The surface covered by the binder combined helical and loop segments of a DNA-binding NarL/FixJ family response regulator from Armatimonas, whose sequence here may represent a single domain. The helices presented a leucine-rich face with serine and glutamate alongside, and the loops added proline, phenylalanine, arginine and small polar side chains. All structures were computed, and the effects on binding were estimated from them without experimental testing.

Target sequence: MSTQPNRITTSCPLTPALKNLLETAVLLRTTNNKILADYLCVSEETVKSGFRRIGQQIQTHSRSETLLHALLQGWVVPPFEFRS

Starting antibody Fv: VH: QVQLVESGGGVVRPGRSLRLSCAASGFTFSSYEMNWVRQAPGKGLEWVAYIGSDGSIKYYRDSVKGRFTISRDDSKNTLYLQMNSLRTEDTAVYYCARAYGVTVRDYHVTLEMDVWGLGTTVTVSS VL: DIVMTQSPLSLSVTPGEPASISCRSSQSLFDDDVVFRLDWYLQKPGHSPQLLIYLMLMRASGVPDRFSGSGSGTEYTLKISRVEAEDVGVYYCMQTLDKSPTFGQGTKLEIK

Predicted structure:
Amino acid sequence: MSTQPNRITTSCPLTPALKNLLETAVLLRTTNNKILADYLCVSEETVKSGFRRIGQQIQTHSRSETLLHALLQGWVVPPFEFRS
Amino acid sequence: QVQLVESGGGVVRPGRSLRLSCAASGFTFSSYEMNWVRQAPGKGLEWVAYIGSDGSIKYYRDSVKGRFTISRDDSKNTLYLQMNSLRTEDTAVYYCARAYGVTVRDYHVTLEMDVWGLGTTVTVSS
Amino acid sequence: DIVMTQSPLSLSVTPGEPASISCRSSQSLFDDDVVFRLDWYLQKPGHSPQLLIYLMLMRASGVPDRFSGSGSGTEYTLKISRVEAEDVGVYYCMQTLDKSPTFGQGTKLEIK
């Protein structure tokens, strides 16, 4: 299923707003448009557009792929539950 | 719409062969890793085989290694499972499932299986 | 192989009440000090499996927020805050830490 080399991190290529979107998704444990939009005080379309732009920039095909990519790259800090 | 449809199941005697197919539509098949998962009657789920998006990396559960071969033809958007030397314990519903891979430098990870097919039934009996 | 052990194997819940399903792994599923490689799936009667939770914590697309995952070390929990009739089926945990993913044996949830 997967191979696991030692963890390697890179500098985040995302704008602060897009990074915050991913951080919020990890915090709330969801990529649901309405939940994220309500929390971030933006429209659902802004959330959808944000994930689309991230996916195009880092070449991912789903929100779950995007989140894992960002976590493994060290761009977003996992919550304490991930780290224990 | 994203869809996976398996075919090729049937009833065969032990020692015989079957080839399963999984037709994909509604997404870029070549970008996804693929899995076969089976479920014996009245039993739980059991992972069978994995193939990477470019087809170069394949993994098998120990009980099928050497007998089953997973493959893909991206030009036909189709995943295959060639099952040779079938045994009664291979009797199950076989599902194909897509997963996505994340490559971080030289580290490749297969994630959750987010889309599953409807399944095709294989019965191996004497 | 990493052994995944679920408990209970069956439970019966009154609609509107919470449910909790446990999964134990024979070794830690913590990968690279970042994530737990633990997924939850639901198989409704007569249907193929569907993803509920990935990376122990994240809800899959379309999964309502009454489903949540948690865990640490080798113990993982799926919670349903208010069980609904549509939640009936068999729940499976699965590890994806190594090359040979393994499922728990399943937990059948029924409505009382």
């Amino acid at each position: 299923m997967s191979t696991q080399p030692n963890r390697i991190t890179t500098s985040c290529p995302l704008t602060p707003a897009l990074k915050n979107l991913l951080e919020t998704a990890v915090l709330l444990r969801t990529t649901n448009n309405k939940i994220l939009a309500d929390y971030l005080c933006v429209s659902e379309e802004t959330v959808k557009s944000g994930f689309r732009r991230i996916g195009q920039q880092i070449q991912t095909h789903s929100r779950s792929e995007t989140l894992l990519h960002a976590l493994l790259q060290g761009w977003v800090v996992p919550p304490f539950e991930f780290r224990s | 719409q994203v869809q996976l449809v398996e075919s090729g199941g049937g009833v065969v005697r032990p020692g015989r062969s079957l080839r399963l197919s999984c037709a994909a539509s509604g997404f870029t098949f070549s970008s996804y890793e693929m899995n076969w998962v089976r479920q014996a009657p009245g039993k739980g789920l059991e992972w069978v085989a994995y193939i990477g998006s470019d087809g170069s990396i394949k993994y098998y559960r120990d009980s099928v290694k050497g007998r089953f071969t997973i493959s893909r033809d991206d030009s036909k958007n189709t995943l295959y499972l060639q099952m040779n030397s079938l045994r009664t314990e291979d009797t199950a519903v076989y599902y194909c499932a897509r997963a996505y891979g994340v490559t971080v430098r030289d580290y490749h990870v297969t994630l959750e299986m987010d889309v599953w097919g409807l399944g095709t039934t294989v019965t191996v009996s004497s | 192989d990493i052994v995944m052990t679920q408990s209970p194997l069956s439970l019966s819940v009154t609609p509107g009440e919470p449910a909790s399903i446990s999964c134990r792994s024979s070794q830690s599923l913590f990968d690279d000090d970042v994530v737990f490689r633990l997924d939850w799936y639901l198989q409704k009667p007569g249907h193929s499996p569907q993803l509920l939770i990935y990376l122990m914590l994240m809800r899959a697309s379309g999964v309502p927020d009454r489903f949540s995952g948690s865990g640490s070390g080798t113990e993982y929990t799926l919670k349903i805050s208010r069980v609904e009739a549509e939640d009936v089926g068999v729940y499976y945990c699965m590890q994806t830490l190594d090359k040979s993913p393994t499922f728990g044996q399943g937990t059948k949830l029924e409505i009382k």

Binder residues carry the prefix H: (heavy chain) or L: (light chain), and target residues have none. Numbering is sequential along each chain. Each mutant was made from, and compared with, the best design up to that point, termed the reference.

The replacement H:I57E, in CDR-H2, was superior to the starting design by the score and became the reference. The starting Fv could not be placed reliably on the target, and H:Glu57 formed no persistent contact in the mutant. The benefit of exchanging a hydrophobic side chain for an acidic one was therefore not explained by contacts.

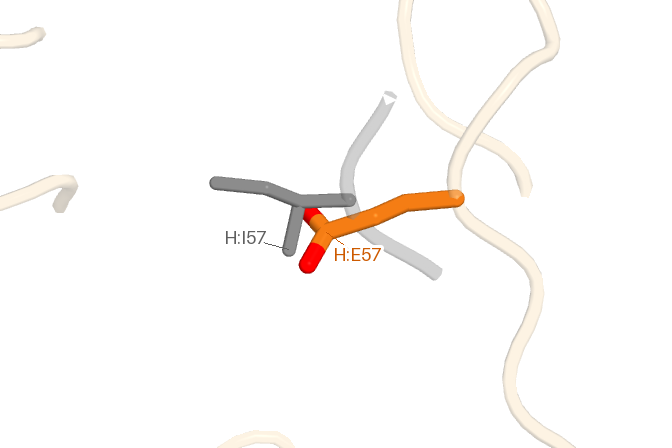
H:I57E, with no target residue near enough to draw; close-ups show the old side chain in gray, the new one in orange and target residues in blue. The close-ups each come from a single predicted structure, whose polar contacts are dashed; the discussion ignores those that don't recur across predictions.

With L:T96S in CDR-L3, the mutant was inferior by the score and was not retained. L:Thr96 had no stable contact with the target, yet removing its methyl group left the binding mode uncertain. The branched side chain may have helped to shape the loop, although the contacts offered no explanation.

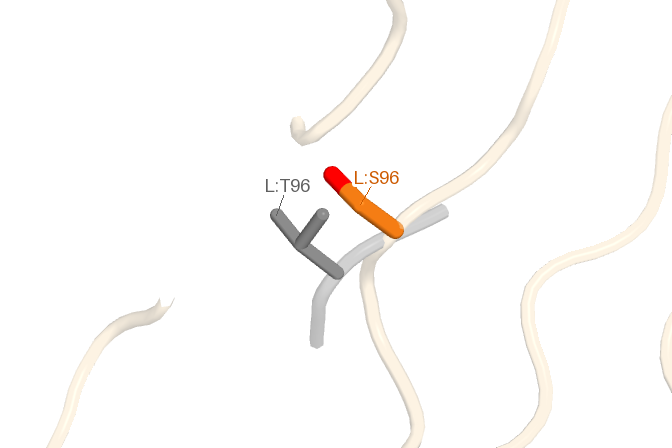
L:T96S, with no target residue near enough to draw.

The CDR-L1 mutant L:V34F was far inferior to the reference. L:Val34 had rested against Leu71 on the helical face, whereas the phenylalanine mutant had no dependable placement. Both side chains are hydrophobic, which suggested that the size or shape of the ring was the difficulty.

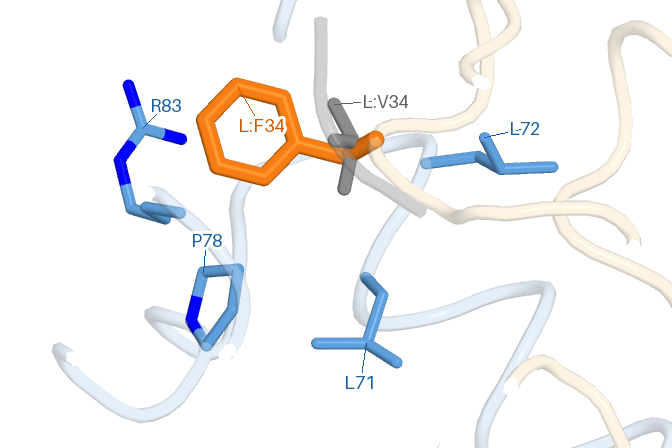
L:V34F superimposed on the reference pose, with target Leu71, Leu72, Pro78 and Arg83.

In CDR-H3, H:Y107D proved greatly inferior by the score. H:Tyr107 had lain against Gln4, Pro5 and Arg7 near the target's N terminus, and against Leu72. With aspartate, no well-defined complex was obtained. A short carboxylate probably could not replace the broad packing surface of the ring, even with an arginine nearby.

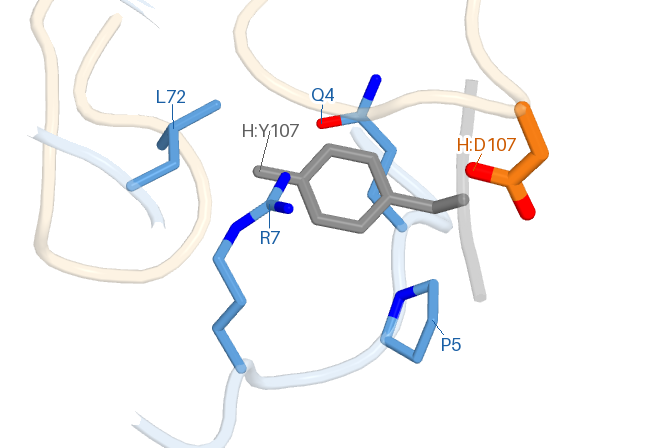
H:Y107D superimposed on the reference pose, with target Gln4, Pro5, Arg7 and Leu72.

The replacement L:R37L, in CDR-L1, was far superior by the score and joined H:I57E in the reference. Arginine and leucine each only grazed Leu68, but the Fv shifted on the target. H:Tyr100 now met Ser62, H:Glu112 met Ser64 and L:Asp31 met Asn6, while L:Val34 left Leu71, L:Val35 left Leu68 and L:Leu57 left Arg29. Removing a long, charged side chain from beside the hydrophobic face may have let the surrounding loops settle more favorably.

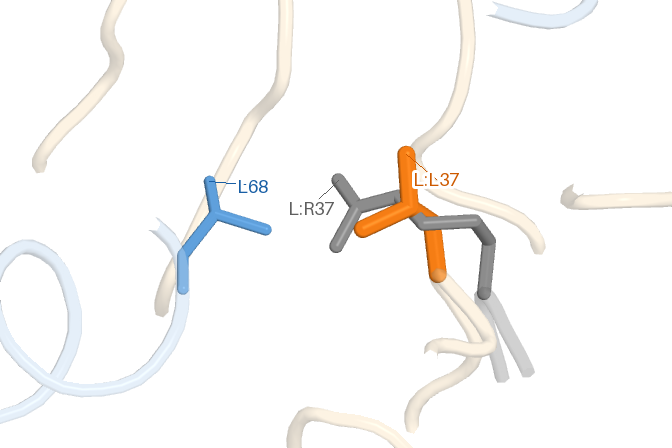
L:R37L beside target Leu68.

By the score, the CDR-H3 mutant H:Y107S was far inferior to this reference. In the shifted pose, H:Tyr107 had packed against Ser2 and hydrogen-bonded to its backbone; the serine mutant could not be positioned with confidence. Retaining a hydroxyl was thus insufficient. Together with the aspartate result, this pointed to a need for the reach or bulk of tyrosine.

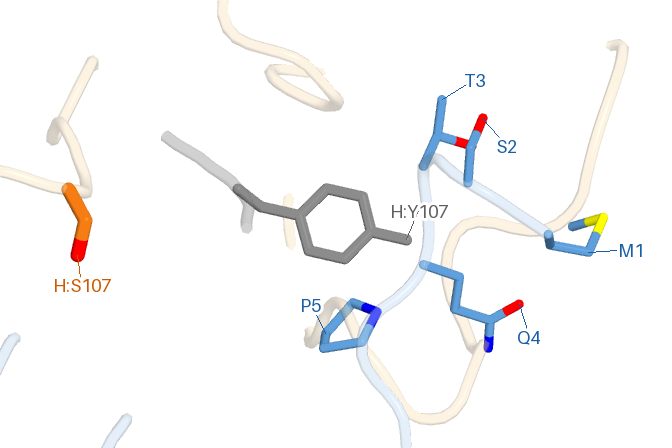
H:Y107S superimposed on the reference pose, with target residues Met1 through Pro5.

H:L111Y, also in CDR-H3, gave a markedly inferior mutant. H:Leu111 had fitted against Ser64, Glu65 and Leu68, on adjacent turns of a helix, and tyrosine left the complex without a reliable arrangement. The longer, rigid side chain with its polar tip presumably matched this spot less well than a compact aliphatic one.

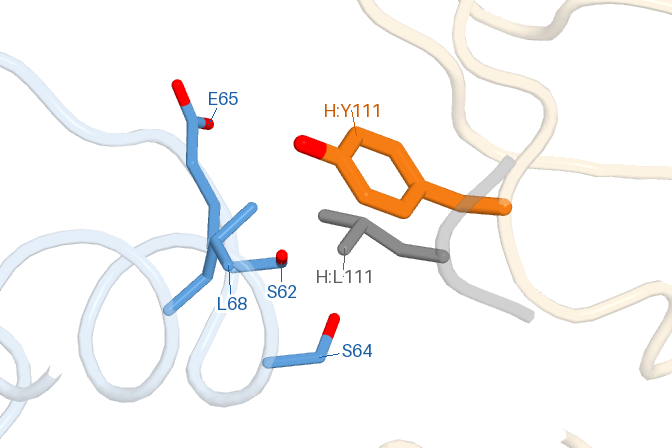
H:L111Y superimposed on the reference pose, with target Ser62, Ser64, Glu65 and Leu68.

The CDR-H3 replacement H:R105L was inferior by the score, and arginine was kept. H:Arg105 had contacted Ile8, whereas leucine lay against Pro5. The Fv also shifted, separating H:Glu112 from Ser64 and L:Asp31 from Asn6. The new nonpolar contact apparently did not compensate for what was lost.

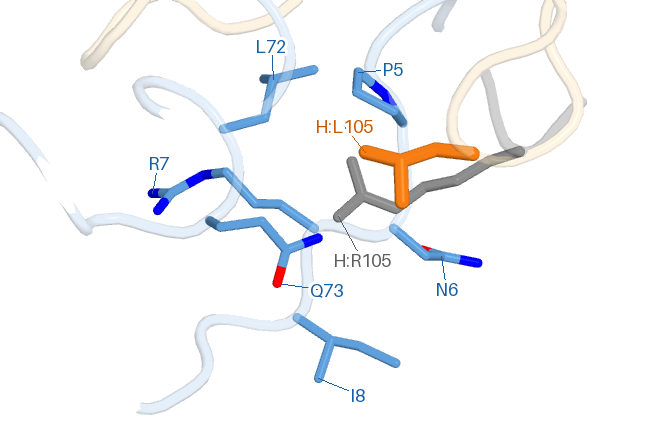
H:R105L with target Pro5, Asn6, Arg7, Ile8, Leu72 and Gln73.

In CDR-L2, L:M58Y was inferior by a wide margin. L:Met58 had nestled against Arg29, Thr30 and Leu67, spanning a loop and a helix. The mutant adopted a different pose, in which tyrosine touched Gln4, Leu71 and Pro78 and hydrogen-bonded to the backbone of Val76. The ring probably could not fit where flexible methionine had, and its new interactions belonged to a less favorable arrangement overall.

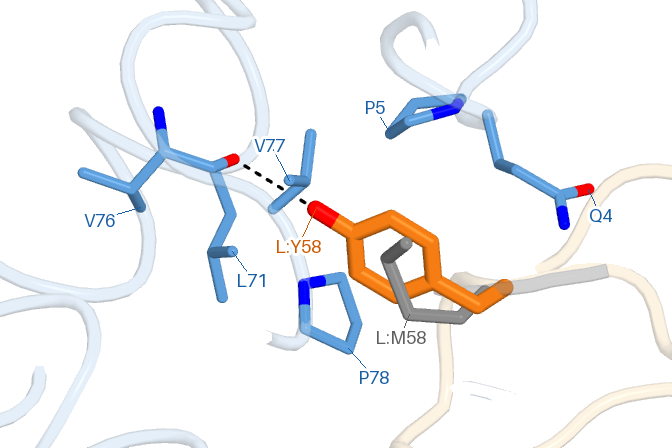
L:M58Y with target Gln4, Pro5, Leu71, Val76, Val77 and Pro78, the reference binder being overlaid on the mutant pose.

The mutant carrying L:P101S in CDR-L3 was superior by the score and became the reference. Neither proline nor serine contacted the target consistently. Elsewhere, L:Phe36 gained packing against Phe82, and L:Asp31 lost its contact with Asn6. Any benefit was presumably indirect, perhaps because releasing the backbone constraint of proline allowed neighboring loops to adjust.

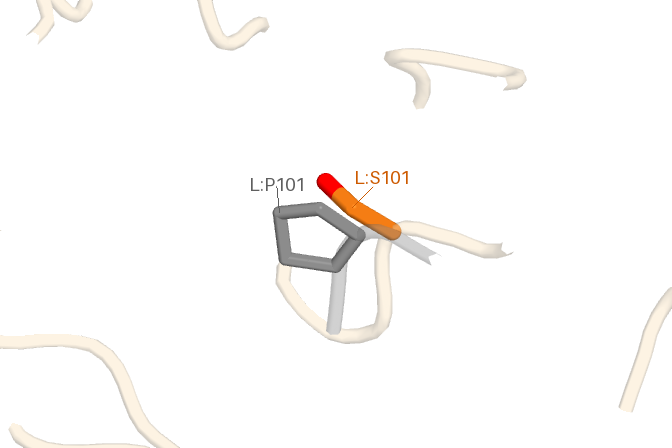
L:P101S, with no target residue within drawing range.

H:G52S, in CDR-H2, was about level with the reference by the score and was not carried forward. Neither residue engaged the target steadily. The hydrogen bond from H:Glu112 to Ser64 disappeared, but the small added side chain appeared to be tolerated overall.

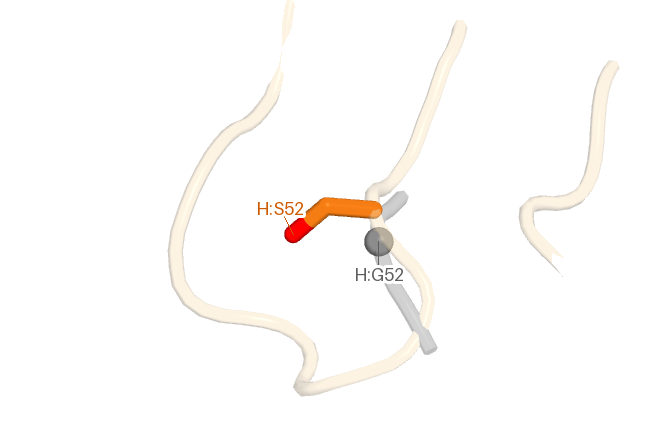
H:G52S, with no target residue close enough to show.

The score placed the CDR-L1 mutant L:F36L as far inferior. L:Phe36 had packed against Leu71, Pro78 and Phe82, linking the helical face to the C-terminal loop. Leucine only brushed Leu71, and the Fv took up a different pose. Hydrophobicity alone seemed insufficient at a site where a flat aromatic ring could cover both proline and phenylalanine.

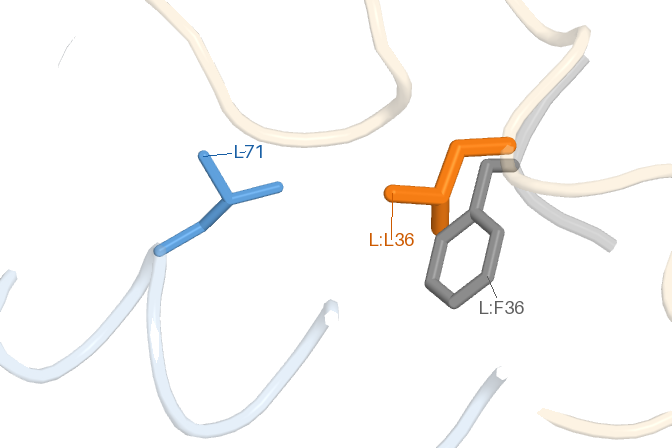
L:F36L with target Leu71, the reference binder being overlaid on the mutant pose.

At the same position, L:F36N was greatly inferior to the reference. The packing against Leu71, Pro78 and Phe82 was lost, the binding mode changed, and asparagine found no lasting partner. A small polar amide is poorly suited to such a patch, and both replacements were consistent with a requirement for a large nonpolar ring.

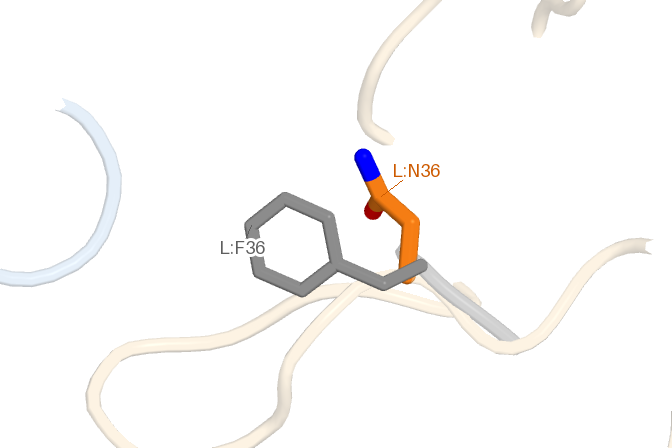
L:F36N, with the reference binder overlaid on the mutant pose and no target residue near enough to draw.

Introducing H:L111H into CDR-H3 made the design far inferior by the score. Histidine kept the contact with Ser64 but lost Glu65 and Leu68, and H:Glu112 no longer packed against Ser64. New contacts of H:Val102 with Leu68 and H:Val104 with Gln73, and a salt bridge between L:Asp32 and Arg7, did not make up the difference. As with tyrosine, a ring bearing polar atoms appeared to be a poor substitute for leucine.

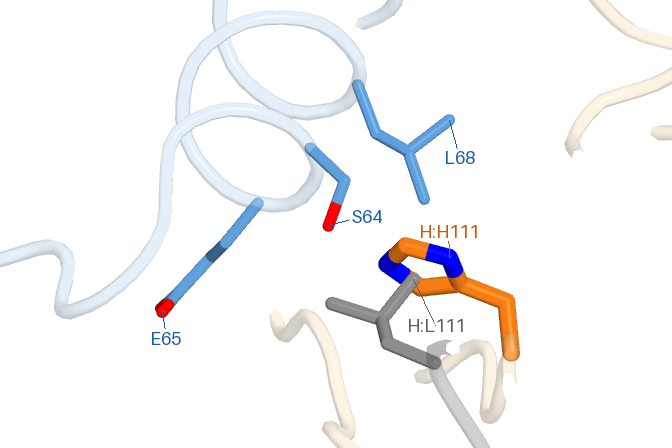
H:L111H with target Ser64, Glu65 and Leu68.

The CDR-L2 replacement L:M58E was markedly inferior by the score. Methionine had lain against Arg29, Thr30 and Leu67, whereas the glutamate mutant yielded no trustworthy pose. Although glutamate could in principle pair with Arg29, burying a charge beside Leu67 would be costly. The tyrosine and glutamate results together suggested a site suited to a flexible, nonpolar side chain.

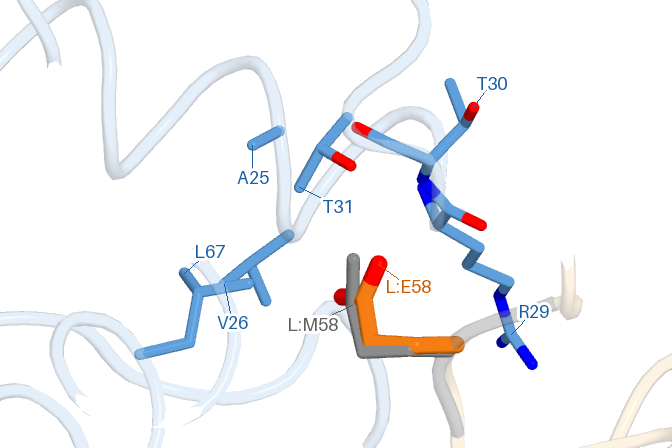
L:M58E superimposed on the reference pose, with target Ala25, Val26, Arg29, Thr30, Thr31 and Leu67.

At the neighboring CDR-L2 position, L:R59G was far inferior to the reference. L:Arg59 had hydrogen-bonded to the backbone of Leu28, and its own backbone had bonded to that of Arg29. The mutant sat differently, with glycine making only marginal contact with Gln4. Glycine can still form backbone hydrogen bonds, so loss of the side chain, greater loop flexibility or both may have undone this attachment.

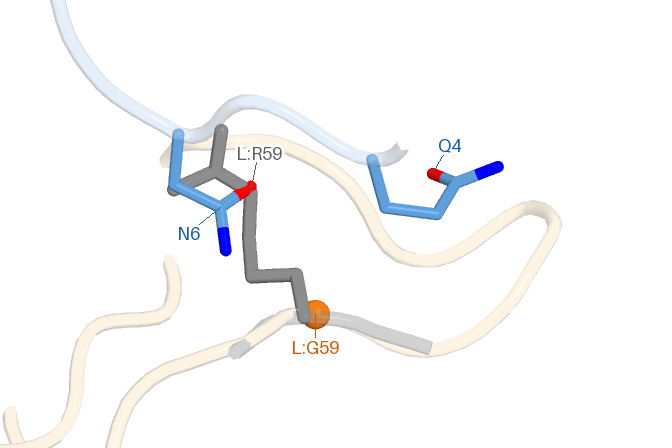
L:R59G with target Gln4 and Asn6, the reference binder being overlaid on the mutant pose.

The best design overall carried H:I57E, L:R37L and L:P101S. It was far superior to the starting Fv by the score, and its interface was predicted with confidence.

Final Fv: VH: QVQLVESGGGVVRPGRSLRLSCAASGFTFSSYEMNWVRQAPGKGLEWVAYIGSDGSEKYYRDSVKGRFTISRDDSKNTLYLQMNSLRTEDTAVYYCARAYGVTVRDYHVTLEMDVWGLGTTVTVSS VL: DIVMTQSPLSLSVTPGEPASISCRSSQSLFDDDVVFLLDWYLQKPGHSPQLLIYLMLMRASGVPDRFSGSGSGTEYTLKISRVEAEDVGVYYCMQTLDKSSTFGQGTKLEIK

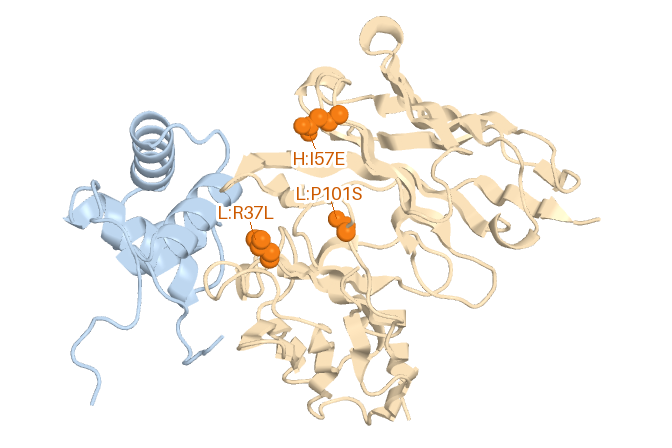
The final complex, with the target in pale blue, the binder in pale orange and the side chains introduced by H:I57E, L:R37L and L:P101S as orange spheres.

The predictions favored a binder that covered the target's helical face with aliphatic side chains. H:Leu111 lay against Ser64, Glu65 and Leu68, supported by H:Val102 at Glu65 and by H:Val104, H:Val109 and L:Leu55 across Leu67, Leu68 and Leu72. At the margins, H:Tyr100 and L:Tyr54 met Ser62 and Ser64, respectively, while H:Glu112 hydrogen-bonded to Ser64 and H:Arg105 to the Leu72 backbone. Of these binder positions, only H:Leu111 and H:Arg105 were probed by replacement.

On the light chain, predicted binding was best served by aromatic L:Phe36 against Leu71, Pro78 and Phe82, flexible nonpolar L:Met58 against Arg29, Thr30 and Leu67, and L:Arg59 bonded to the Leu28 and Arg29 backbones. Other CDR-L1, CDR-L2 and framework residues extended the interface along the C-terminal loop from Pro78 to Ser84. The favored replacements themselves made little or no contact: leucine instead of arginine at L:37, glutamate at H:57 and serine at L:101.

The predictions disfavored tyrosine or histidine at H:111, leucine at H:105, smaller side chains at L:36, a ring or negative charge at L:58, and glycine at L:59. They also argued against enlarging L:Val34 or shortening L:Thr96 or H:Tyr107, although none of these made a steady contact in the final complex.